Student: What are the target and the starting design?

Tutor: The target is an RNA 2',3'-cyclic phosphodiesterase from Bacillota: MRAFIGMDFDKGLKDELNGIQKVLKINSKKGNWVPSSNFHITLKFLGDISEEQVDAIDRIIKSAVVNTSPLSITLDKLGYFNIRSNQYGVIWIGIKGEMMKLNAIYGIIEKEMKVIGFPKEKRKLTPHITLGRRVILDLPFSQLREQVDHELGKEFLLDNLTLMKSEEIMRKRVYTPIKSYKFNKILEKNHR

The starting binder is a nanobody: QVQLQESGGGLVQAGGSLRLSCAASGSSISDYNVGWYRQAPGKQRELVAAIYNDGSTNYANSVKGRFTISRDNAANTVYLQMNSLKPEDTAVYYCNVTDEPFFNDDGGYWGQGTQVTVSS

Backbone model:
């Protein structure tokens, strides 16, 4: 089965992202838009994995989340990967907040997955939430970013790693959680 | 948009070499992240080599040290040099271009594939 390790979102964050995506859609001539149910952050794509690999991956993710508390994040600015003529390859929205915690758990996943035969990614993680692919905008990107910036600032909690199955069903990309792994809820609250 | 044409496949004896080509039209291939994938009979498609738009490369462990991916901007072509070929390298080889910064076969453009057969 094809799979990846990522972070899934609750309905509230998916609804927020859907609202931002609607602003993109209204301002676009073309695009392949990510369905709201598919919004996520990818940490590591695994390609095709066997049931034996799923068992090994299960142990790795369980070990990785045991000492990780939920991450407080906010949505950050719109970004893109690649542009050719007037087509944006990927339009995404970033995150900011507890990035040191995110990078720490990413480092554990990369290290342990290498031990079981998955190549270590050499490039630095760019945490992002894909909204659309092969997008042709009706306006300059900077103006679109300004329109979206009004929607930003709300705080969200990322509380899981999820092993996600990736399938093409009836020409649609469908992501199905194989297993979700909650972060440790040991919370230290600062009273002021 | 971009069209990809693979070539250079064929029949080769174990220990031999082949050079695969992925020629692009409609866009500059240097603007993409380019992956060579392979699919053996009865198996899933797997990434074997990648070259990113910044020129960095990555390889599957099964081909590391034997395969080399490279880009020729003048020819608008990405190559896969395959040395020390083994029967287990037998597969259809596909070129994929994507805007994603990771190994990802969920998007982008695919070529039609080229057959590589390695006899013992």
């Amino acid at each position: 089965m094809r799979a990846f390790i990522g972070m899934d979102f609750d309905k509230g964050l998916k609804d927020e992202l859907n609202g931002i995506q609607k602003v993109l859609k209204i301002n676009s001539k073309k695009g392949n838009w990510v369905p709201s149910s598919n919004f996520h952050i990818t940490l590591k794509f695994l390609g095709d994995i066997s049931e034996e690999q799923v068992d090994a991956i299960d142990r790795i993710i369980k070990s990785a989340v045991v000492n990780t508390s939920p991450l407080s994040i906010t949505l950050d600015k719109l970004g893109y990967f690649n542009i050719r003529s007037n087509q944006y390859g990927v339009i995404w929205i970033g995150i900011k907040g507890e990035m040191m915690k995110l990078n720490a758990i990413y480092g554990i996943i990369e290290k342990e997955m290498k031990v079981i035969g998955f190549p270590k990614e050499k490039r630095k993680l760019t945490p992002h939430i894909t909204l659309g692919r092969r997008v042709i905008l009706d306006l300059p990107f900077s103006q679109l970013r300004e329109q979206v910036d009004h929607e930003l600032g709300k705080e969200f909690l990322l509380d899981n790693l999820t092993l996600m199955k990736s399938e093409e069903i009836m020409r649609k990309r469908v992501y199905t959680p194989i297993k979700s792994y909650k972060f440790n809820k040991i919370l230290e609250k600062n009273h002021r | 948009q971009v069209q990809l044409q693979e070539s250079g496949g064929g029949l080769v004896q174990a220990g031999g070499s082949l050079r695969l080509s992925c020629a692009a039209s409609g866009s500059s291939i240097s603007d993409y992240n380019v992956g060579w994938y392979r699919q053996a009979p009865g198996k899933q498609r797997e990434l074997v080599a990648a070259i990113y738009n910044d020129g960095s490369t990555n390889y599957a462990n099964s081909v590391k040290g034997r395969f080399t991916i490279s880009r020729d901007n003048a020819a608008n072509t990405v190559y896969l040099q395959m040395n020390s070929l083994k029967p287990e390298d037998t597969a259809v080889y596909y070129c994929n271009v994507t805007d994603e910064p990771f190994f990802n076969d969920d998007g982008g453009y695919w070529g039609q594939g080229t057959q590589v057969t390695v006899s013992s």

Numbering runs sequentially along each chain, with no antibody scheme. All structures and binding outcomes here are predicted, not measured.

Student: What does the site look like?

Tutor: It spans strands and loops rich in arginine. The binder's CDR3 makes salt bridges from Asp99 to target Arg84, Glu100 to Arg133, Asp105 to Arg2 and Asp106 to Arg173, and also rests against target Phe45, Phe81 and Arg134. CDR1 meets the target's Asn82 and Arg84, while CDR2 reaches Asn82 and Arg123.

Student: What does Y52K+Y109W do?

Tutor: This variant is predicted to bind much more weakly. Binder Tyr52 in CDR2 lies against target Arg123, and Tyr109 in CDR3 against Arg134, but the variant has no reliable docked position. Lysine beside an arginine could be repulsive, though the two mutations aren't separated.

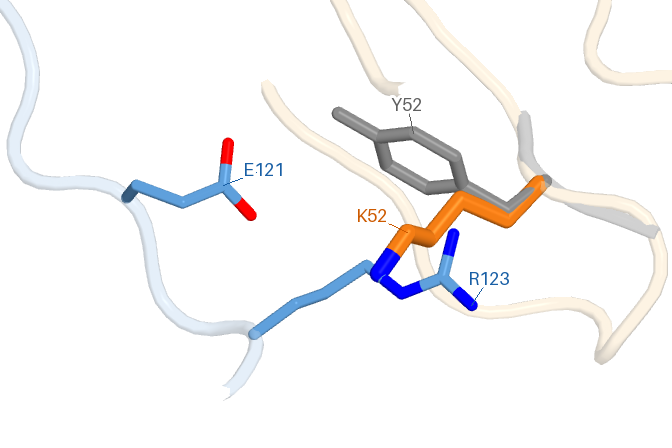
Y52K is laid onto the parent's pose near target Glu121 and Arg123, with the old side chain gray, the new one orange and target residues blue. These views use one predicted model apiece and draw its polar contacts as dashes; some don't hold up in repeat predictions, and the text doesn't count them.

Student: And G107F?

Tutor: Predicted binding is stronger, so this becomes the parent, the design that mutations are added to and compared with. Gly107 in CDR3 only grazes target Arg134, whereas phenylalanine packs against Arg133. An aromatic ring suits arginine's flat, charged end, and it probably fills space that glycine leaves empty.

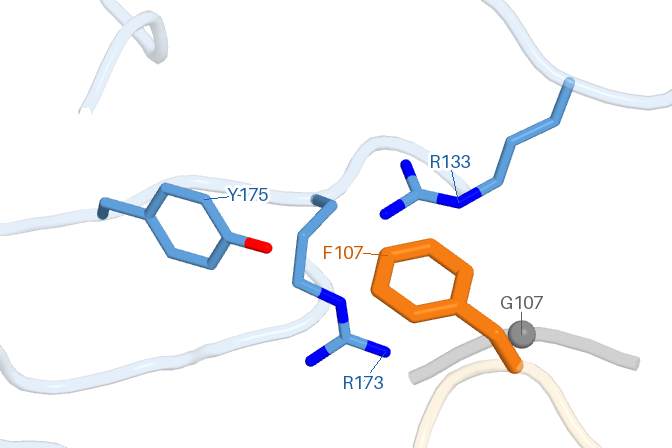
G107F is shown with target Arg133, Arg173 and Tyr175.

Student: How does P101T+D105L fare?

Tutor: It is predicted to bind more weakly. In CDR3, Pro101 sits against target Phe81 and His128 and hydrogen-bonds through its backbone to Arg123; threonine keeps no lasting contact. Leu105 still touches target Arg2 but cannot make aspartate's salt bridge. Either loss could matter, despite binder Asp54 gaining a salt bridge to Arg123.

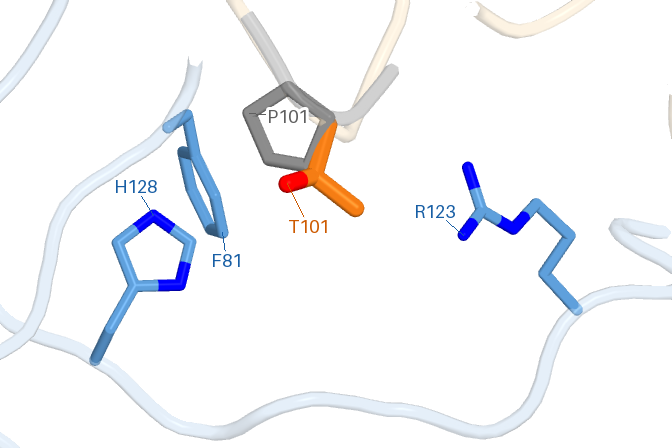
P101T is shown with target Phe81, Arg123 and His128.

Student: What about Y32W+Y109W?

Tutor: Predicted binding is about the same, and the parent stays. Trp32 in CDR1 packs on target Arg84 and Trp109 on Arg134, each without the tyrosine's hydrogen bond. Aromatic contact may be enough at these positions. Tolerance of Trp109 also casts suspicion on Lys52 in the first variant, although the parent differs.

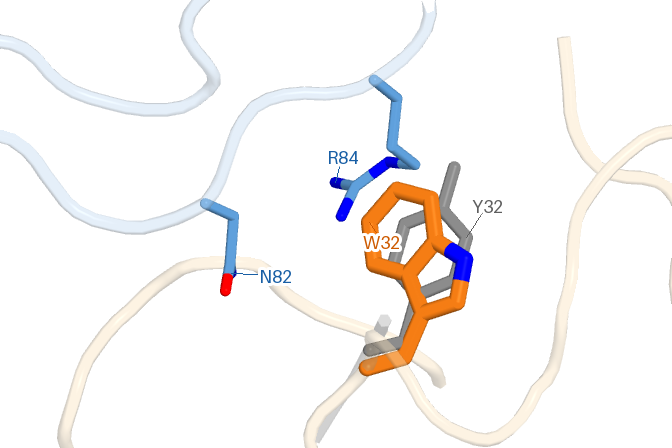
Y32W is shown with target Asn82 and Arg84.

Student: What happens with D105P+F107Y?

Tutor: The pair leaves predicted binding essentially unchanged and isn't kept. Pro105 gives up the salt bridge to target Arg2 and packs against Arg2 and Phe45. Tyr107 stays on Arg133 and adds a hydrogen bond to target Tyr175. Gains and losses may cancel.

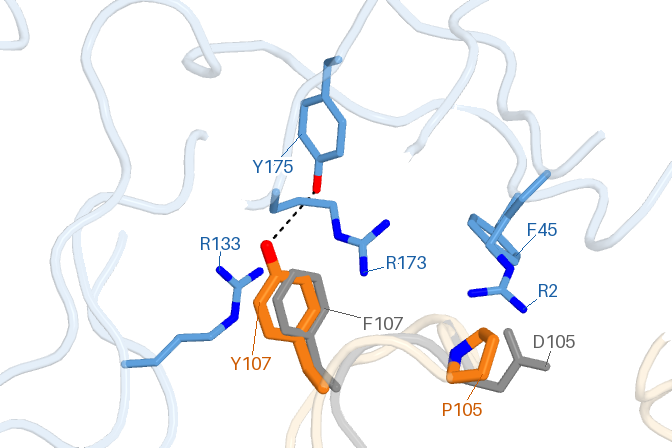
F107Y and D105P are shown with target Arg2, Phe45, Arg133, Arg173 and Tyr175.

Student: And S30G+F102I?

Tutor: This variant is predicted to bind more tightly and becomes the parent. Position 30 in CDR1 has no stable target contact as either residue. In CDR3, Ile102 touches target Thr42 and Phe45 just as phenylalanine does. A smaller hydrophobe might fit better, or glycine might relax CDR1, but the contacts don't decide it.

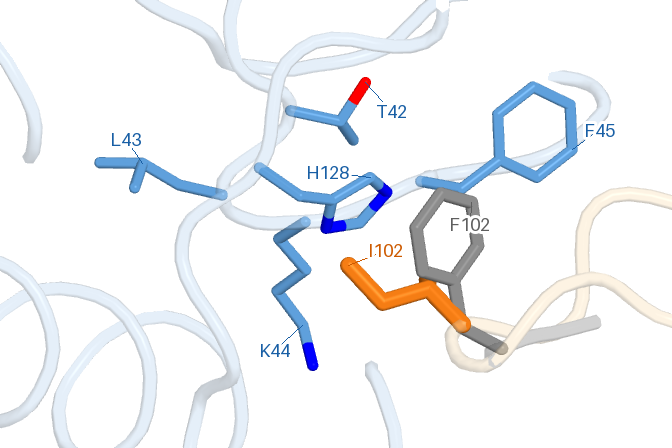
F102I is shown with target Thr42, Phe45 and His128.

Student: What does D99E+D106N do?

Tutor: Predicted binding is much weaker. The longer Glu99 keeps the salt bridge to target Arg84 and adds one to Arg134, but no longer packs on Asn82. Neutral Asn106 retains a hydrogen bond to target Ser166 and contact with Arg2 and Arg173, yet loses its salt bridges to both. Binder Phe107 also loses a backbone hydrogen bond to Arg134. Removing a charge between arginines is a plausible cause, though extra length at 99 could also shift the loop.

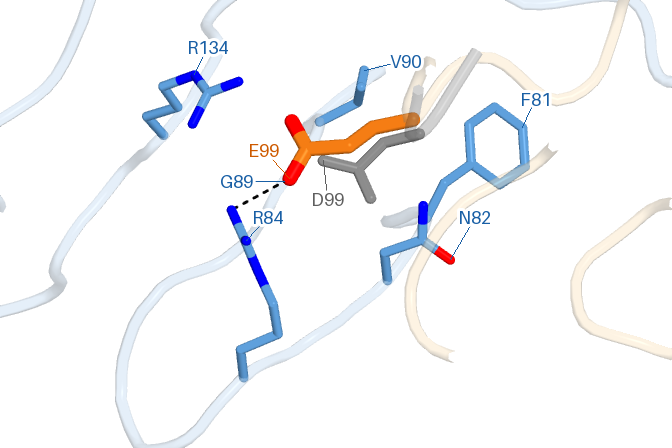
D99E is shown with target Asn82, Arg84, Gly89 and Arg134.

Student: How about S56R+Y59F?

Tutor: It is predicted to bind more tightly, and both CDR2 mutations pass into the parent. Ser56 skims target Arg123, and Arg56 skims Lys122 as well. Either ring at 59 only brushes target Pro119. Such faint contacts don't explain the gain, especially with a positive charge added near basic residues.

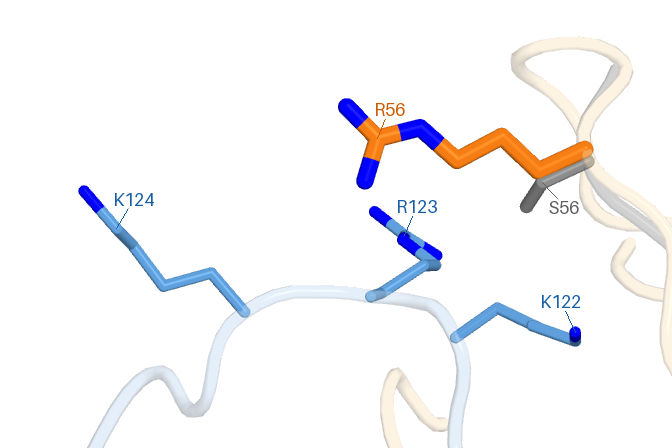
S56R is shown with target Lys122, Arg123 and Lys124.

Student: What does F103P do?

Tutor: Predicted binding is weaker, so Phe103 stays. Both side chains at this CDR3 position make only glancing contact with target Phe45 and Glu121. Elsewhere, the binder's framework Gln44 shifts from target Ile49 to hydrogen bonds with Asp48 and Gln53, and binder Asp31 loses its backbone bond to Asn82. Proline restricts the backbone, so it may reshape the loop and alter how the nanobody sits.

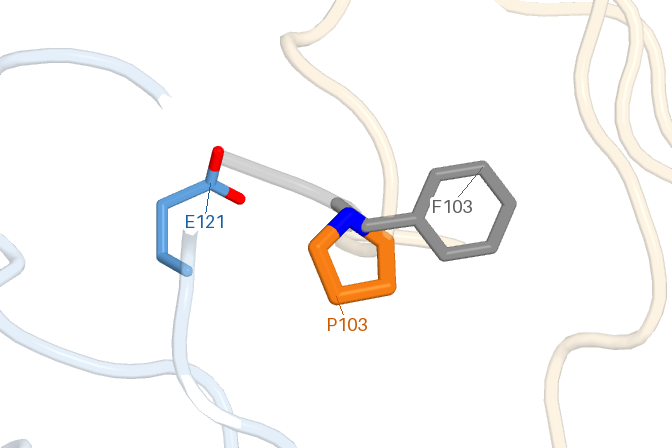
F103P is shown with target Glu121.

Student: And F103P+Y109I?

Tutor: This too is predicted to bind more weakly. Pro103 just grazes target Phe45. Ile109 loses tyrosine's packing and hydrogen bond with target Arg134, and Phe107's backbone bond to that arginine disappears. Since F103P is unfavorable alone, isoleucine's share is unclear.

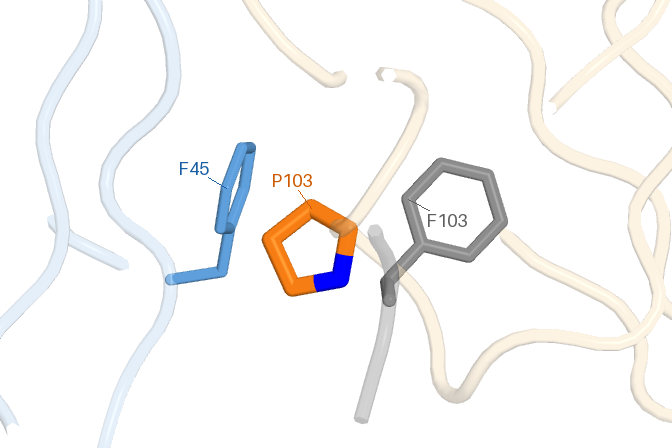
F103P is shown with target Phe45.

Student: What about E100Y+N104F?

Tutor: Predicted binding is far weaker. In the parent's CDR3, Glu100 forms a salt bridge with target Arg133 and Asn104 rests on Phe45. The variant has no dependable pose to inspect. Lost charge or crowding by the new rings could be responsible.

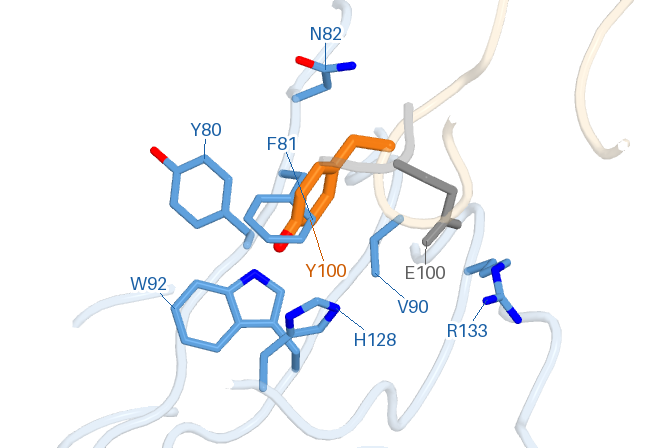
E100Y is laid onto the parent's pose near target Phe81, Val90, Trp92 and Arg133.

Student: How does S28N fare?

Tutor: It is predicted to bind much more weakly. Neither serine nor asparagine at this CDR1 position holds a contact with the target, so the contacts offer no explanation. An effect on loop shape is only a guess.

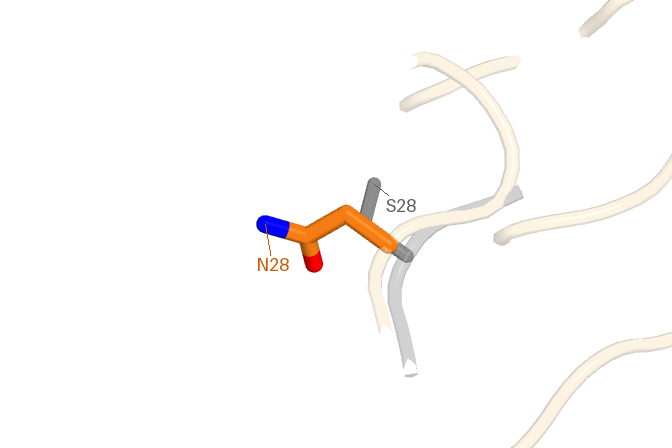
S28N is shown with no target residue close enough to draw.

Student: And F59Y+F103P?

Tutor: The result is weaker predicted binding. The restored Tyr59 still only brushes target Pro119. Pro103 now packs on target Phe45, but binder Gln44 again leaves Ile49, and binder Asn58 loses its hydrogen bond to the backbone of Lys120. The outcome resembles F103P alone, so it says little about position 59.

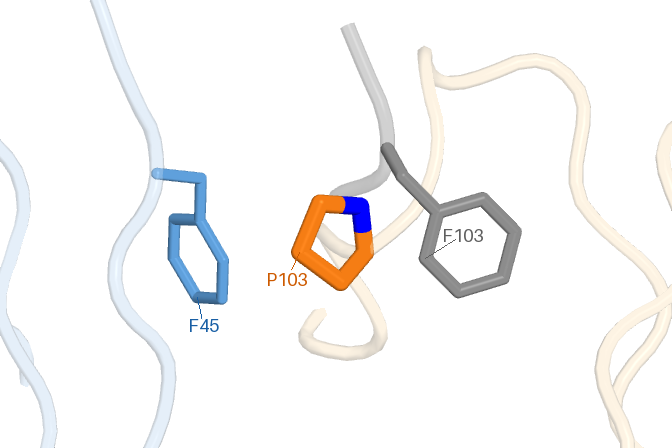
F103P is shown beside target Phe45.

Student: What does Y109L do?

Tutor: The variant is predicted to bind far more weakly. Tyrosine packs against target Arg134 and hydrogen-bonds to it, while leucine makes no steady contact. As with Ile109, Phe107's backbone bond to Arg134 goes too. Given that tryptophan is tolerated in Y32W+Y109W, an aromatic face seems to matter more here than the hydroxyl or hydrophobicity alone.

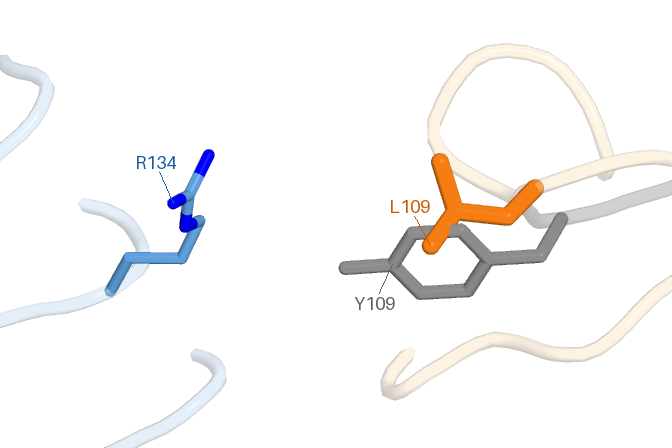
Y109L is shown with target Arg134.

Student: What happens with S28N+R56G?

Tutor: Predicted binding is weaker. Asn28 remains out of contact, and Gly56 drops arginine's light touch on target Lys122 and Arg123. Binder Gln44 loses Ile49, while framework Lys64 is no longer close to the like-charged target Lys114. The decline is milder than with S28N alone, so it doesn't show that Arg56 is needed.

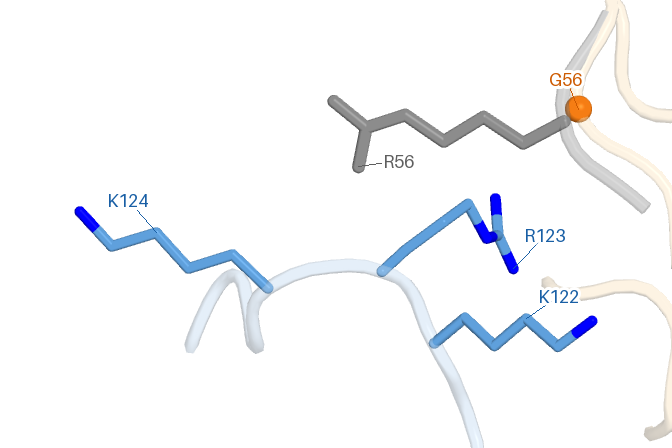
R56G is shown with target Lys122, Arg123 and Lys124.

Student: How about N33F+E100D?

Tutor: It is predicted to bind much more weakly. Asn33 in CDR1 lies at the fringe of target Arg123, and Glu100 pairs with Arg133; after the mutations, no trustworthy pose emerges. Aspartate keeps the charge but may fall short, or Phe33 may crowd its neighbors. Both replacements of Glu100 accompany large losses, but neither comes alone.

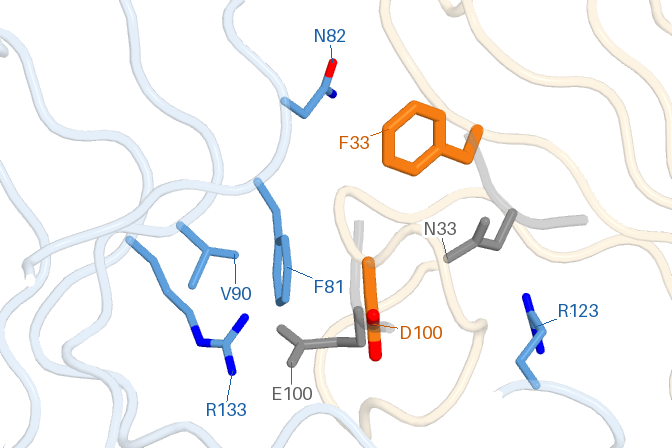
E100D and N33F are laid onto the parent's pose near target Phe81, Asn82, Arg123 and Arg133.

Student: And F107Y by itself?

Tutor: Predicted binding is much weaker. Phe107 packs on target Arg133 and Arg173 and makes the backbone bond to Arg134. Tyrosine keeps Arg133 and gains a hydrogen bond to target Tyr175, but loses the other contacts, and binder Pro101 comes off Phe81. The hydroxyl may pull the loop out of place. The same mutation is tolerated alongside D105P in an earlier parent, so its cost appears to depend on the surrounding sequence.

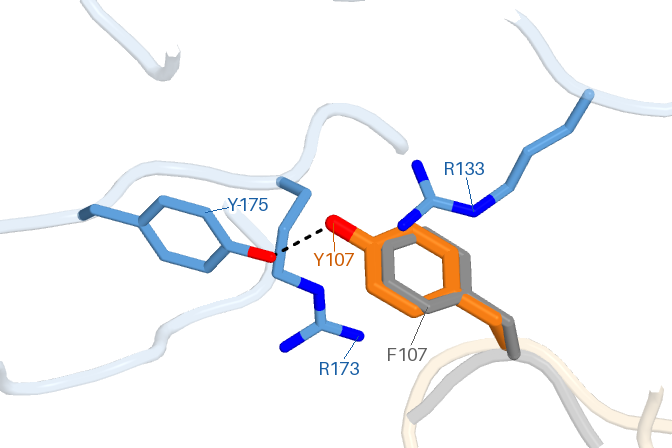
F107Y is shown with target Arg133, Arg173 and Tyr175.

Student: Which design comes out best overall?

Tutor: The one carrying S30G+S56R+Y59F+F102I+G107F: QVQLQESGGGLVQAGGSLRLSCAASGSSIGDYNVGWYRQAPGKQRELVAAIYNDGRTNFANSVKGRFTISRDNAANTVYLQMNSLKPEDTAVYYCNVTDEPIFNDDFGYWGQGTQVTVSS

It is predicted to bind much more tightly than the starting nanobody, with moderate confidence in the modelled interface.

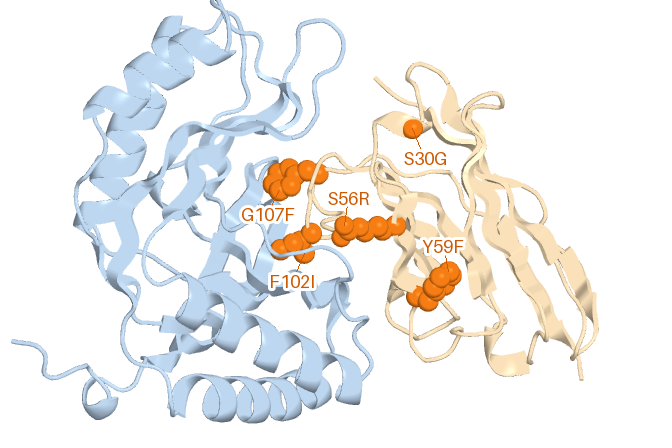
The final complex shows the target in pale blue and the binder in pale orange, with side chains that differ from the start as orange spheres.

Student: So what does this target want from a binder?

Tutor: The predictions favor a CDR3 that meets the target's arginines with acids and aromatic rings. The best design pairs Asp99 with Arg84, Glu100 with Arg133, and Asp106 with Arg2 and Arg173, though these acids are only ever changed in combination. Asp105's charge seems more negotiable. The clearest single-mutation evidence favors phenylalanine at 107, against Arg133 and Arg173, and an aromatic at 109, against Arg134.

Hydrophobic contact comes from binder Pro101 on target Phe81 and Ile102 on Phe45, while binder Tyr32 and Tyr52 lay further rings against Arg84 and Arg123. Gly30, Ile102, Arg56 and Phe59 arrive in favorable pairs, without individual credit.

The predictions argue against aliphatic residues at 109, proline at 103, asparagine at 28 and, in this parent, tyrosine at 107. More tentatively, they discourage lysine at 52 and changing the length or charge of the acids at 99, 100 and 106. An added hydrogen bond or salt bridge need not improve predicted binding when neighboring contacts are lost along with it.